# Editing an antibody Fv against a bacterial adenylate cyclase

The site on this adenylate cyclase, from a Verrucomicrobiota bacterium, posed a mixed chemical problem: nonpolar and aromatic side chains lay among lysines and arginines, so a binder had to cover greasy surface while accommodating positive charge. All structures and binding outcomes here were computed, and none was measured in an assay.

Target sequence: MRRSHHVSSREIERKFLIKRLPVKILRSRHFPIAQGYLANEPGGRHVRLRKKAKTASLTFKVGRGTSREEREIRLSPKQFAMLWPATRGRRLRKTRYEIPWKNLKIEVDIYHGRNHGLVVAEVEFPNHASRRRFKPPRWFGREITGEKRYSNVRLARE

Starting Fv: VH: EVQLQQSGAELVKPGASVKLSCKASGYIIPSLNIYWVKQRPGQGPEWIGEINLSSGKTKFNEKFKSKATLTVDKSSSTAYIQLSSLTSEDSAVYYCSSGNGSSTLEGSMLYWGQGTTLTVSS VL: DVVMTQTPKFLLVSAGDRVTITCKASQSVELDVAWYQQKPGQSPKLLIYYTPLQETGVPDRFTGSGYGTDFTFTISAVQAEDLAVYFCQQGKSLPLTFGGGTKLEIK

In silico complex, binder last:
Amino acid sequence: MRRSHHVSSREIERKFLIKRLPVKILRSRHFPIAQGYLANEPGGRHVRLRKKAKTASLTFKVGRGTSREEREIRLSPKQFAMLWPATRGRRLRKTRYEIPWKNLKIEVDIYHGRNHGLVVAEVEFPNHASRRRFKPPRWFGREITGEKRYSNVRLARE
Amino acid sequence: EVQLQQSGAELVKPGASVKLSCKASGYIIPSLNIYWVKQRPGQGPEWIGEINLSSGKTKFNEKFKSKATLTVDKSSSTAYIQLSSLTSEDSAVYYCSSGNGSSTLEGSMLYWGQGTTLTVSS
Amino acid sequence: DVVMTQTPKFLLVSAGDRVTITCKASQSVELDVAWYQQKPGQSPKLLIYYTPLQETGVPDRFTGSGYGTDFTFTISAVQAEDLAVYFCQQGKSLPLTFGGGTKLEIK
């Protein structure tokens, strides 16, 4: 795998709480995520380290709501290990399930540790038109898109 | 959350064979691998091998390849280890364990059974 | 086979002391090292994986570091309940291999 590559894009998404997750979803493809934050600034501006299954990355994000700017590079194992201690006190762990849904992918995150009990569905869209047309499945709960309380940077605090 | 329940303690004579079980329950996915680990008192654990609960595919530590046979009963989500030609060197606690199920935790063993004590005594 | 040489074999410490346990791998395992705690009469419990990552529910006093062949496990301020045997384990190459263990006693 390439040691690093730079990706710049606009992330268009909607987020929902899940009160009761259908049992069949637990049989979907899933993997652990550990993530922590190196910086968190106003305007939804933050720098994140993430280990997602076997891949480590550093991600810059800015913005809130349905559309955010994102720049990401891959980290070597050594780079990740060097930087990870600097995230102390600003970490979270979750298990991500990936569910195909028509031409989209629903990502269901089950949070662990001090966020235990929180389950969130995220859906990423290719454009705003598809975002507006999306009809949530019946098992989705309240939409929380853009709510600071449910941002991962806030869930990782402390 | 995976729970691993192992069969009870065994007392057997040298030369015999024994079959130990490990039943997985909870959130079991098709790709789950069950690892088998031997631990003698005062020694570090030894990985015997692993078996996939769905496919039955195995991987072995060469040290144990002639000693151990790994099988599964897919319908009951139960893994088995059969140990043959038993000697006093086989007396140990035998654990089953598993990782996360869908992706590797870099070879880490997250869930553990309670262990089965095997005593080989003349 | 990757040999994991764990030191020391035994530690007697006081509550509040800092404990350091090391493992040296006979060849690079990158970051694929886990650390387990095994209390008397219990199964091993995963504390640390992928070298610095803590498993869910593990107190912050337990940390791991290292890369390649040299790995360190630290308990920053030992508590009485930390009495256990600790093992490192590499997950890079088959067969998976463990260190010989470190018995930690408090007093």

Numbering is sequential along each chain. Binder residues are marked HC (heavy chain) or LC (light chain), and unmarked residues belong to the target. Each step edited the template, meaning the best design so far, and was compared with it.

## 1. HC N100H

HC N100H, in CDR-H3, was predicted to bind the target much more tightly. The asparagine had only grazed His30, whereas the histidine packed on Pro32, plausibly because a flat ring suits proline's nonpolar face. HC Leu105 also gained contact with Ala53 and Lys54. The edit entered the template.

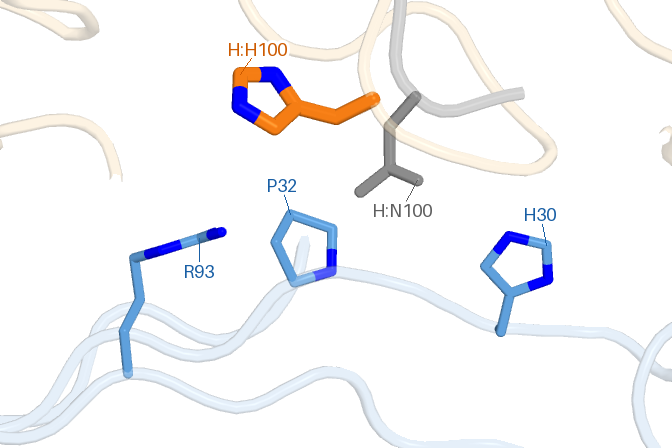
HC N100H near target His30, Pro32 and Arg93, with the old side chain gray, the new one orange and target residues blue. Dashes in these pictures mark polar contacts in a single prediction; the text follows the consensus of the predictions, so the two can differ.

## 2. LC L53F

The LC L53F variant was expected to bind far more weakly. The CDR-L2 leucine had rested against Ala34, Lys51, Phe80 and Trp84. Phenylalanine could in principle suit that largely nonpolar patch, but no reliable pose emerged, leaving the cause unclear. The template was unchanged.

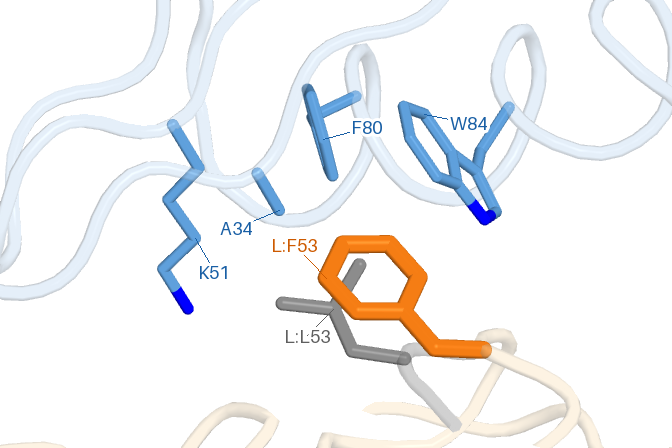
LC L53F with target Ala34, Lys51, Phe80 and Trp84.

## 3. HC S102H, LC P52I and LC L53F

With HC S102H, LC P52I and LC L53F together, binding was expected to increase. The pose shifted, and HC His100 left Pro32. HC Ser102 had hydrogen-bonded to His30, whereas its histidine replacement packed on Thr95 and His112. LC Ile52 extended the proline's Trp84 contact to Phe80 and Ala81, and LC Phe53 took over the leucine's partners.

The phenylalanine therefore appeared to depend on its companions, although neither was isolated. All three edits were carried forward.

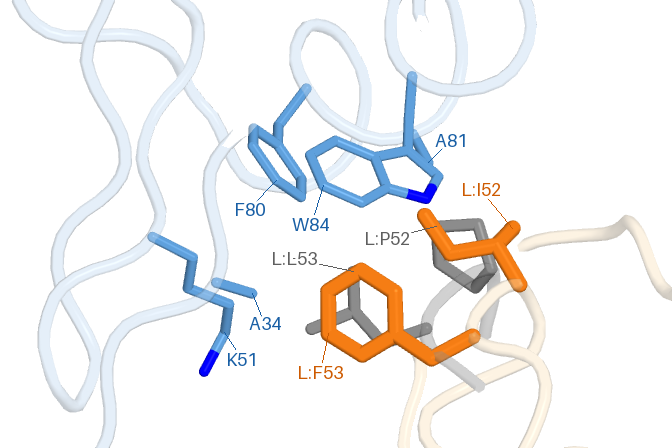
LC L53F and P52I with target Ala34, Lys51, Phe80, Ala81 and Trp84.

## 4. LC L31Y

Against the template, LC L31Y likely lost heavily on binding. The CDR-L1 leucine had lain on Pro77 and Ala81 of a target helix, and the variant could not be placed with confidence. Tyrosine may have been too bulky for that surface. The leucine stayed.

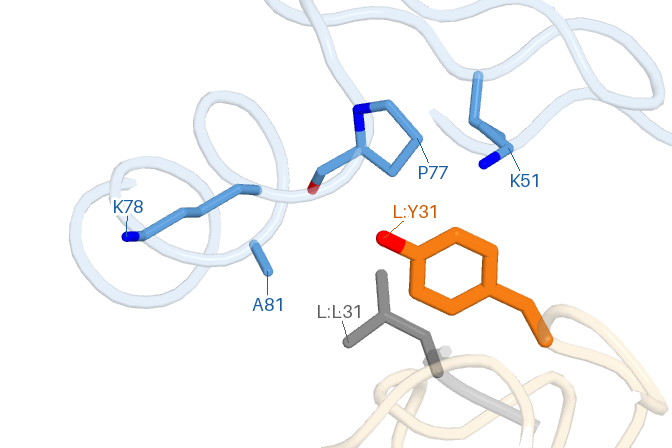
LC L31Y with target Lys51, Pro77, Lys78 and Ala81.

## 5. HC E106M and LC T56R

HC E106M with LC T56R was predicted to bind much more loosely. HC Glu106 had no stable contact in the template, while LC Thr56 had hydrogen-bonded to Arg93 and touched Gly113. No dependable pose was found. Removing an acid and adding an arginine near a basic surface may have caused repulsion. Both edits were dropped.

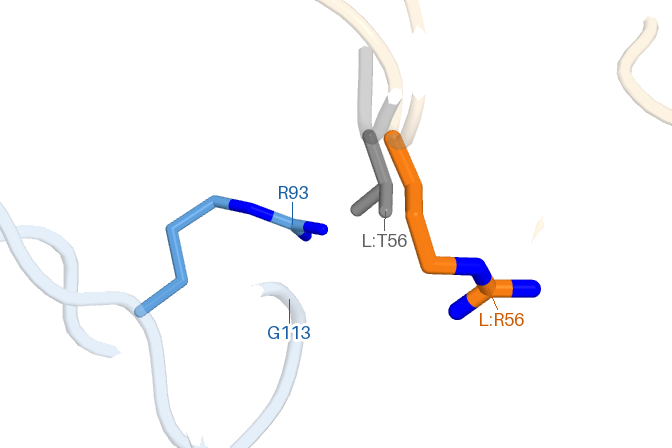
LC T56R with target Arg93 and Gly113.

## 6. HC E106D and LC F53Y

Overall, the variant with HC E106D and LC F53Y was computed to bind more weakly. Neither acid at HC 106 held a steady contact. LC Tyr53 kept Ala34, Phe80 and Trp84 but lost Lys51, which now hydrogen-bonded to LC Tyr50, and the salt bridge from LC Glu55 to Arg93 disappeared. The added hydroxyl may have suited the nonpolar patch poorly, but the edits were not separated. Neither was kept.

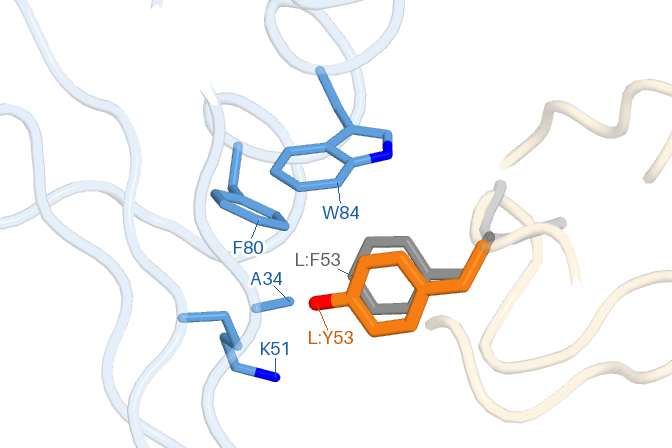
LC F53Y with target Ala34, Lys51, Phe80 and Trp84.

## 7. HC L105E and LC T56Y

After HC L105E and LC T56Y, binding was expected to rise above the template's. LC Tyr56 gave up the threonine's hydrogen bond to Arg93 but lay across Gly113 and Arg114, a loop surface suited to a flat ring. HC 105 had no steady contact before or after, though glutamate may have complemented the nearby positive charge. The credit could not be divided, and both edits were adopted.

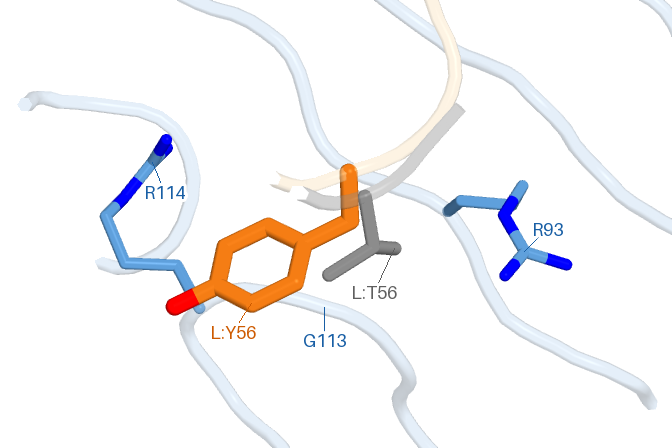
LC T56Y with target Arg93, Gly113 and Arg114.

## 8. HC H100Y and LC F53V

HC H100Y with LC F53V likely fell far behind the template on binding. HC His100 had merely brushed Arg93, whereas LC Phe53 had covered the patch around Phe80 and Trp84. The variant had no credible pose. Valine may have left that patch underfilled, though the tyrosine could also have interfered. The template stood.

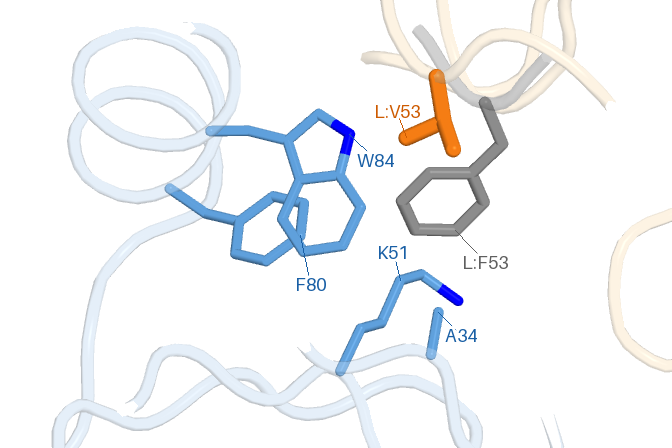
LC F53V with target Ala34, Lys51, Phe80 and Trp84.

## 9. LC Y50F and LC F53A

LC Y50F with LC F53A was predicted to loosen binding greatly. The pair removed the hydroxyl from the ring resting on Lys51 and nearly all of the side chain facing Phe80 and Trp84. The resulting pose was unreliable. Lost nonpolar packing seemed the likelier cause, but neither edit was tested alone. Both were discarded.

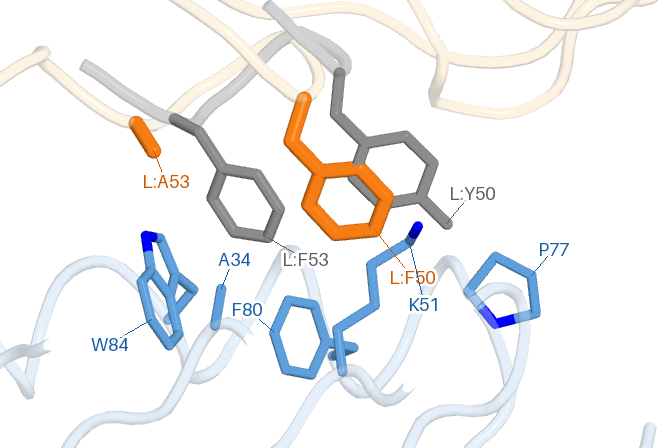
LC F53A and Y50F with target Ala34, Lys51, Pro77, Phe80 and Trp84.

## 10. LC Y50K

The LC Y50K variant was modelled as binding far more weakly. Tyrosine had packed on Lys51, and an aromatic face can accommodate both the hydrocarbon stem and the charge of a lysine. The edit probably replaced that pairing with repulsion, and no convincing pose remained. The tyrosine was retained.

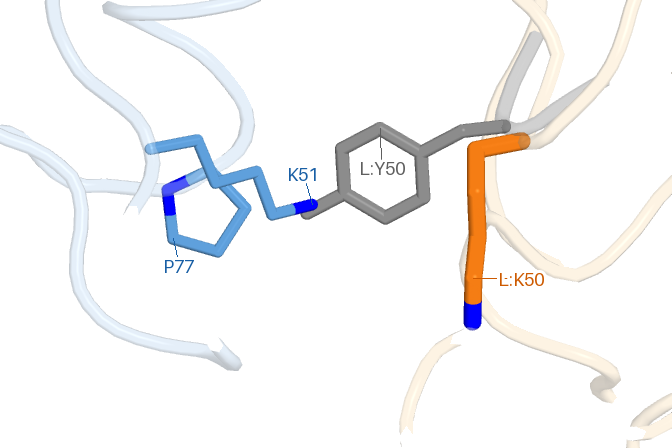
LC Y50K with target Lys51 and Pro77.

## 11. LC L31T, LC Y50W and LC Y56S

With LC L31T, Y50W and Y56S, binding was expected to decrease sharply. The Fv adopted a different pose. LC Thr31 only skimmed Lys51, Lys54 and Pro77, LC Trp50 moved from Lys51 to Pro32, Ala53 and Lys54, and LC Ser56 lost the Gly113–Arg114 loop. With several supports altered at once, no single edit could be blamed. None was kept.

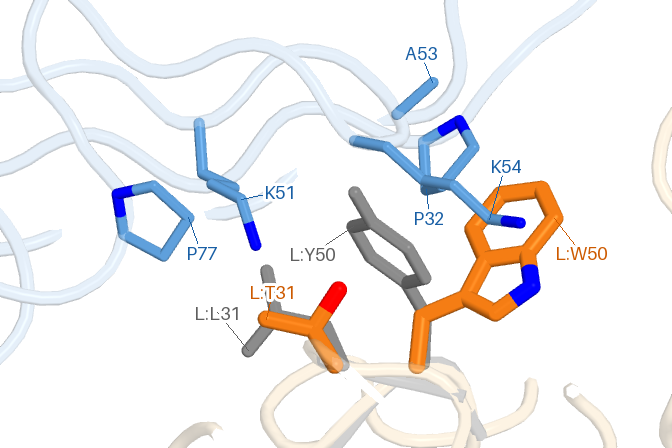
LC Y50W and L31T with target Pro32, Lys51, Ala53, Lys54 and Pro77, the old binder laid onto the new pose.

## 12. HC H100N

Against the template, the reversion HC H100N likely tied on binding. The histidine had been only in marginal contact with Arg93, and the asparagine held no steady contact. The advantage from step 1 had apparently faded, perhaps when the pose shifted away from the Pro32 contact. The template kept its histidine.

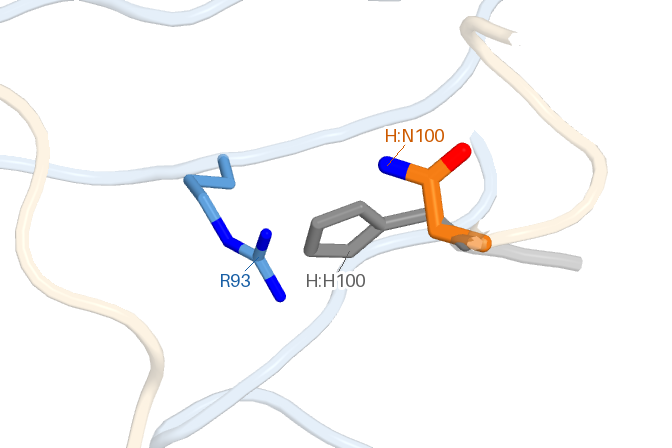
HC H100N beside target Arg93.

## 13. HC S103F and LC L31M

HC S103F with LC L31M was predicted to bind about as tightly as the template. HC Phe103 packed on Pro32 and His112, where serine had just grazed Pro32, but LC Met31 loosened the leucine's contact with Pro77 and Ala81. HC Glu106 gained a salt bridge to Lys51, and LC Asp60 reached Arg88. Gains and losses may have cancelled, and the template was unchanged.

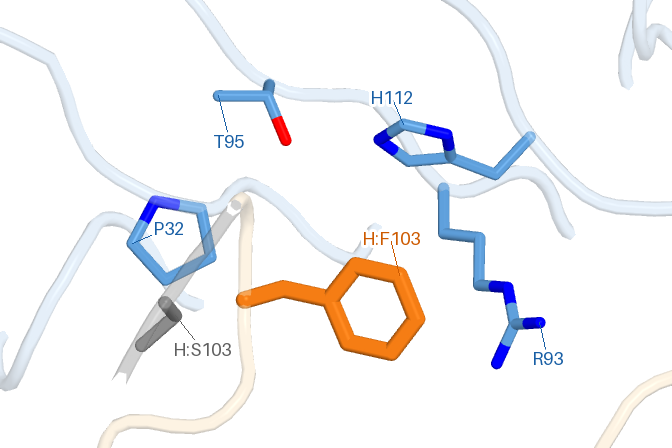
HC S103F with target Pro32, Arg93, Thr95 and His112.

## 14. LC L31M and LC Y50N

Taken together, LC L31M and LC Y50N were computed to weaken binding. The methionine again only brushed Pro77 and Ala81, and the asparagine kept little of the tyrosine's contact with Lys51. LC Asp32 formed a salt bridge to Lys54 and LC Asp60 met Arg88, but these apparently did not repay the lost packing. Both edits were dropped.

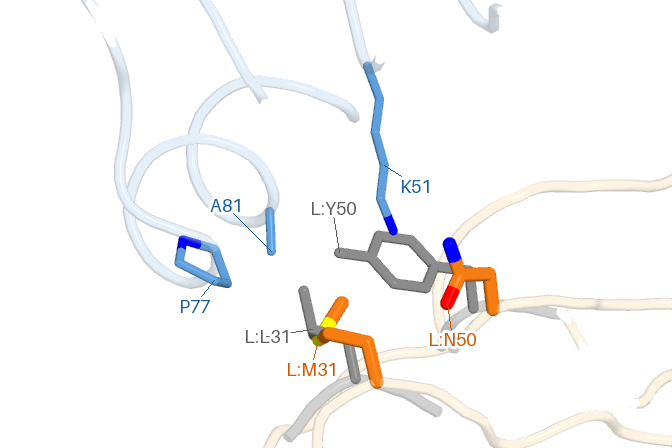
LC L31M and Y50N with target Lys51, Pro77 and Ala81.

## 15. HC I29V and LC K92Y

With HC I29V and LC K92Y, binding was expected to increase. In CDR-H1, the isoleucine had grazed Tyr97, whereas the smaller valine settled on Leu26, an aliphatic match. HC His100 also packed on Arg93. LC 92, in CDR-L3, had no steady contact in either form, though removing a lysine may have eased repulsion from the basic site. The effects were not separated, and both edits were adopted.

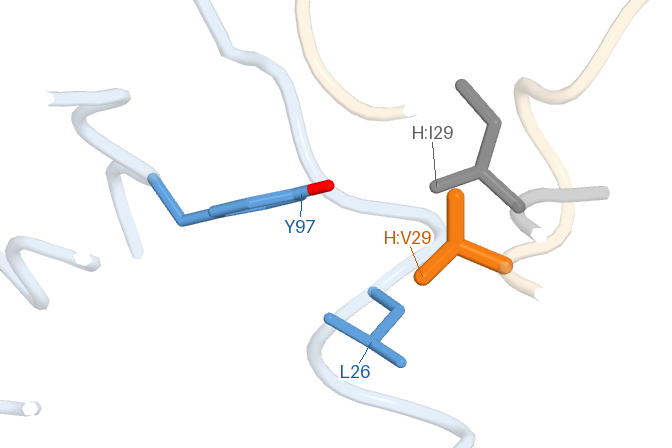
HC I29V with target Leu26 and Tyr97.

## 16. HC P30V and HC S31A

HC P30V with HC S31A likely lost to the template on binding. HC Val30 kept the proline's Leu26 contact but traded Arg27 for Val23, and HC Ala31 lost the serine's faint contacts with His30 and Tyr97. HC Ile28 gained Leu26 and Ile110, while HC Val29 left Leu26 and HC His102 lost a hydrogen bond to Tyr97. Removing the rigid proline may have rearranged the loop. Neither edit was kept.

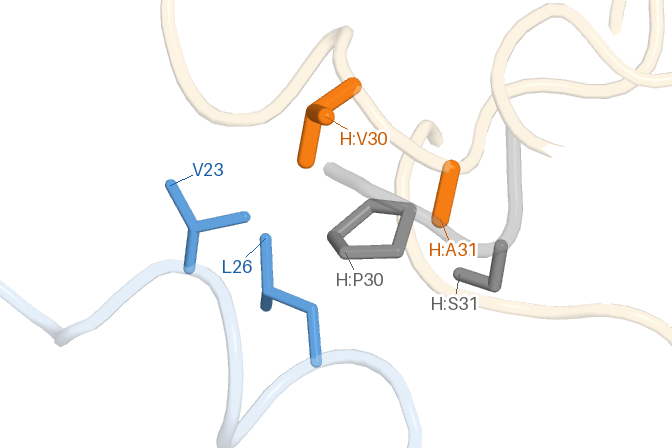
HC P30V and S31A with target Val23 and Leu26, the old binder laid onto the new pose.

## The final design

The best design came from step 15. It carried HC I29V, N100H, S102H and L105E with LC P52I, L53F, T56Y and K92Y, had a confidently modelled interface, and was predicted to bind far better than the starting Fv.

Final Fv: VH: EVQLQQSGAELVKPGASVKLSCKASGYIVPSLNIYWVKQRPGQGPEWIGEINLSSGKTKFNEKFKSKATLTVDKSSSTAYIQLSSLTSEDSAVYYCSSGHGHSTEEGSMLYWGQGTTLTVSS VL: DVVMTQTPKFLLVSAGDRVTITCKASQSVELDVAWYQQKPGQSPKLLIYYTIFQEYGVPDRFTGSGYGTDFTFTISAVQAEDLAVYFCQQGYSLPLTFGGGTKLEIK

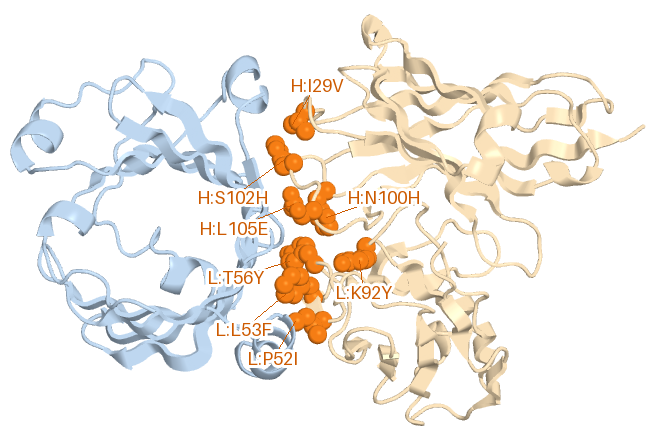
The final complex, with the target pale blue, the binder pale orange and side chains that differ from the start as orange spheres.

## What the target asked of a binder

The predictions favored nonpolar coverage of Ala34, Phe80, Ala81 and Trp84 by LC Ile52 and Phe53, with the phenylalanine accepted only alongside other edits. They also favored leucine at LC 31 against Pro77 and Ala81, tyrosine at LC 50 against Lys51, and tyrosine at LC 56 over Gly113 and Arg114.

On the heavy chain, the favored arrangement put compact, nonpolar HC Val29 and Pro30 on Leu26, and HC His102 among Thr95, Tyr97 and His112, where it could both pack and hydrogen-bond. HC His100 mattered early but later appeared dispensable.

The predictions disfavored added positive charge near Lys51 and, less certainly, Arg93, as well as a bulky ring at LC 31. Variants with a smaller or hydroxylated side chain at LC 53 also fared worse, though always with a second edit. New salt bridges did not appear to make up for lost packing.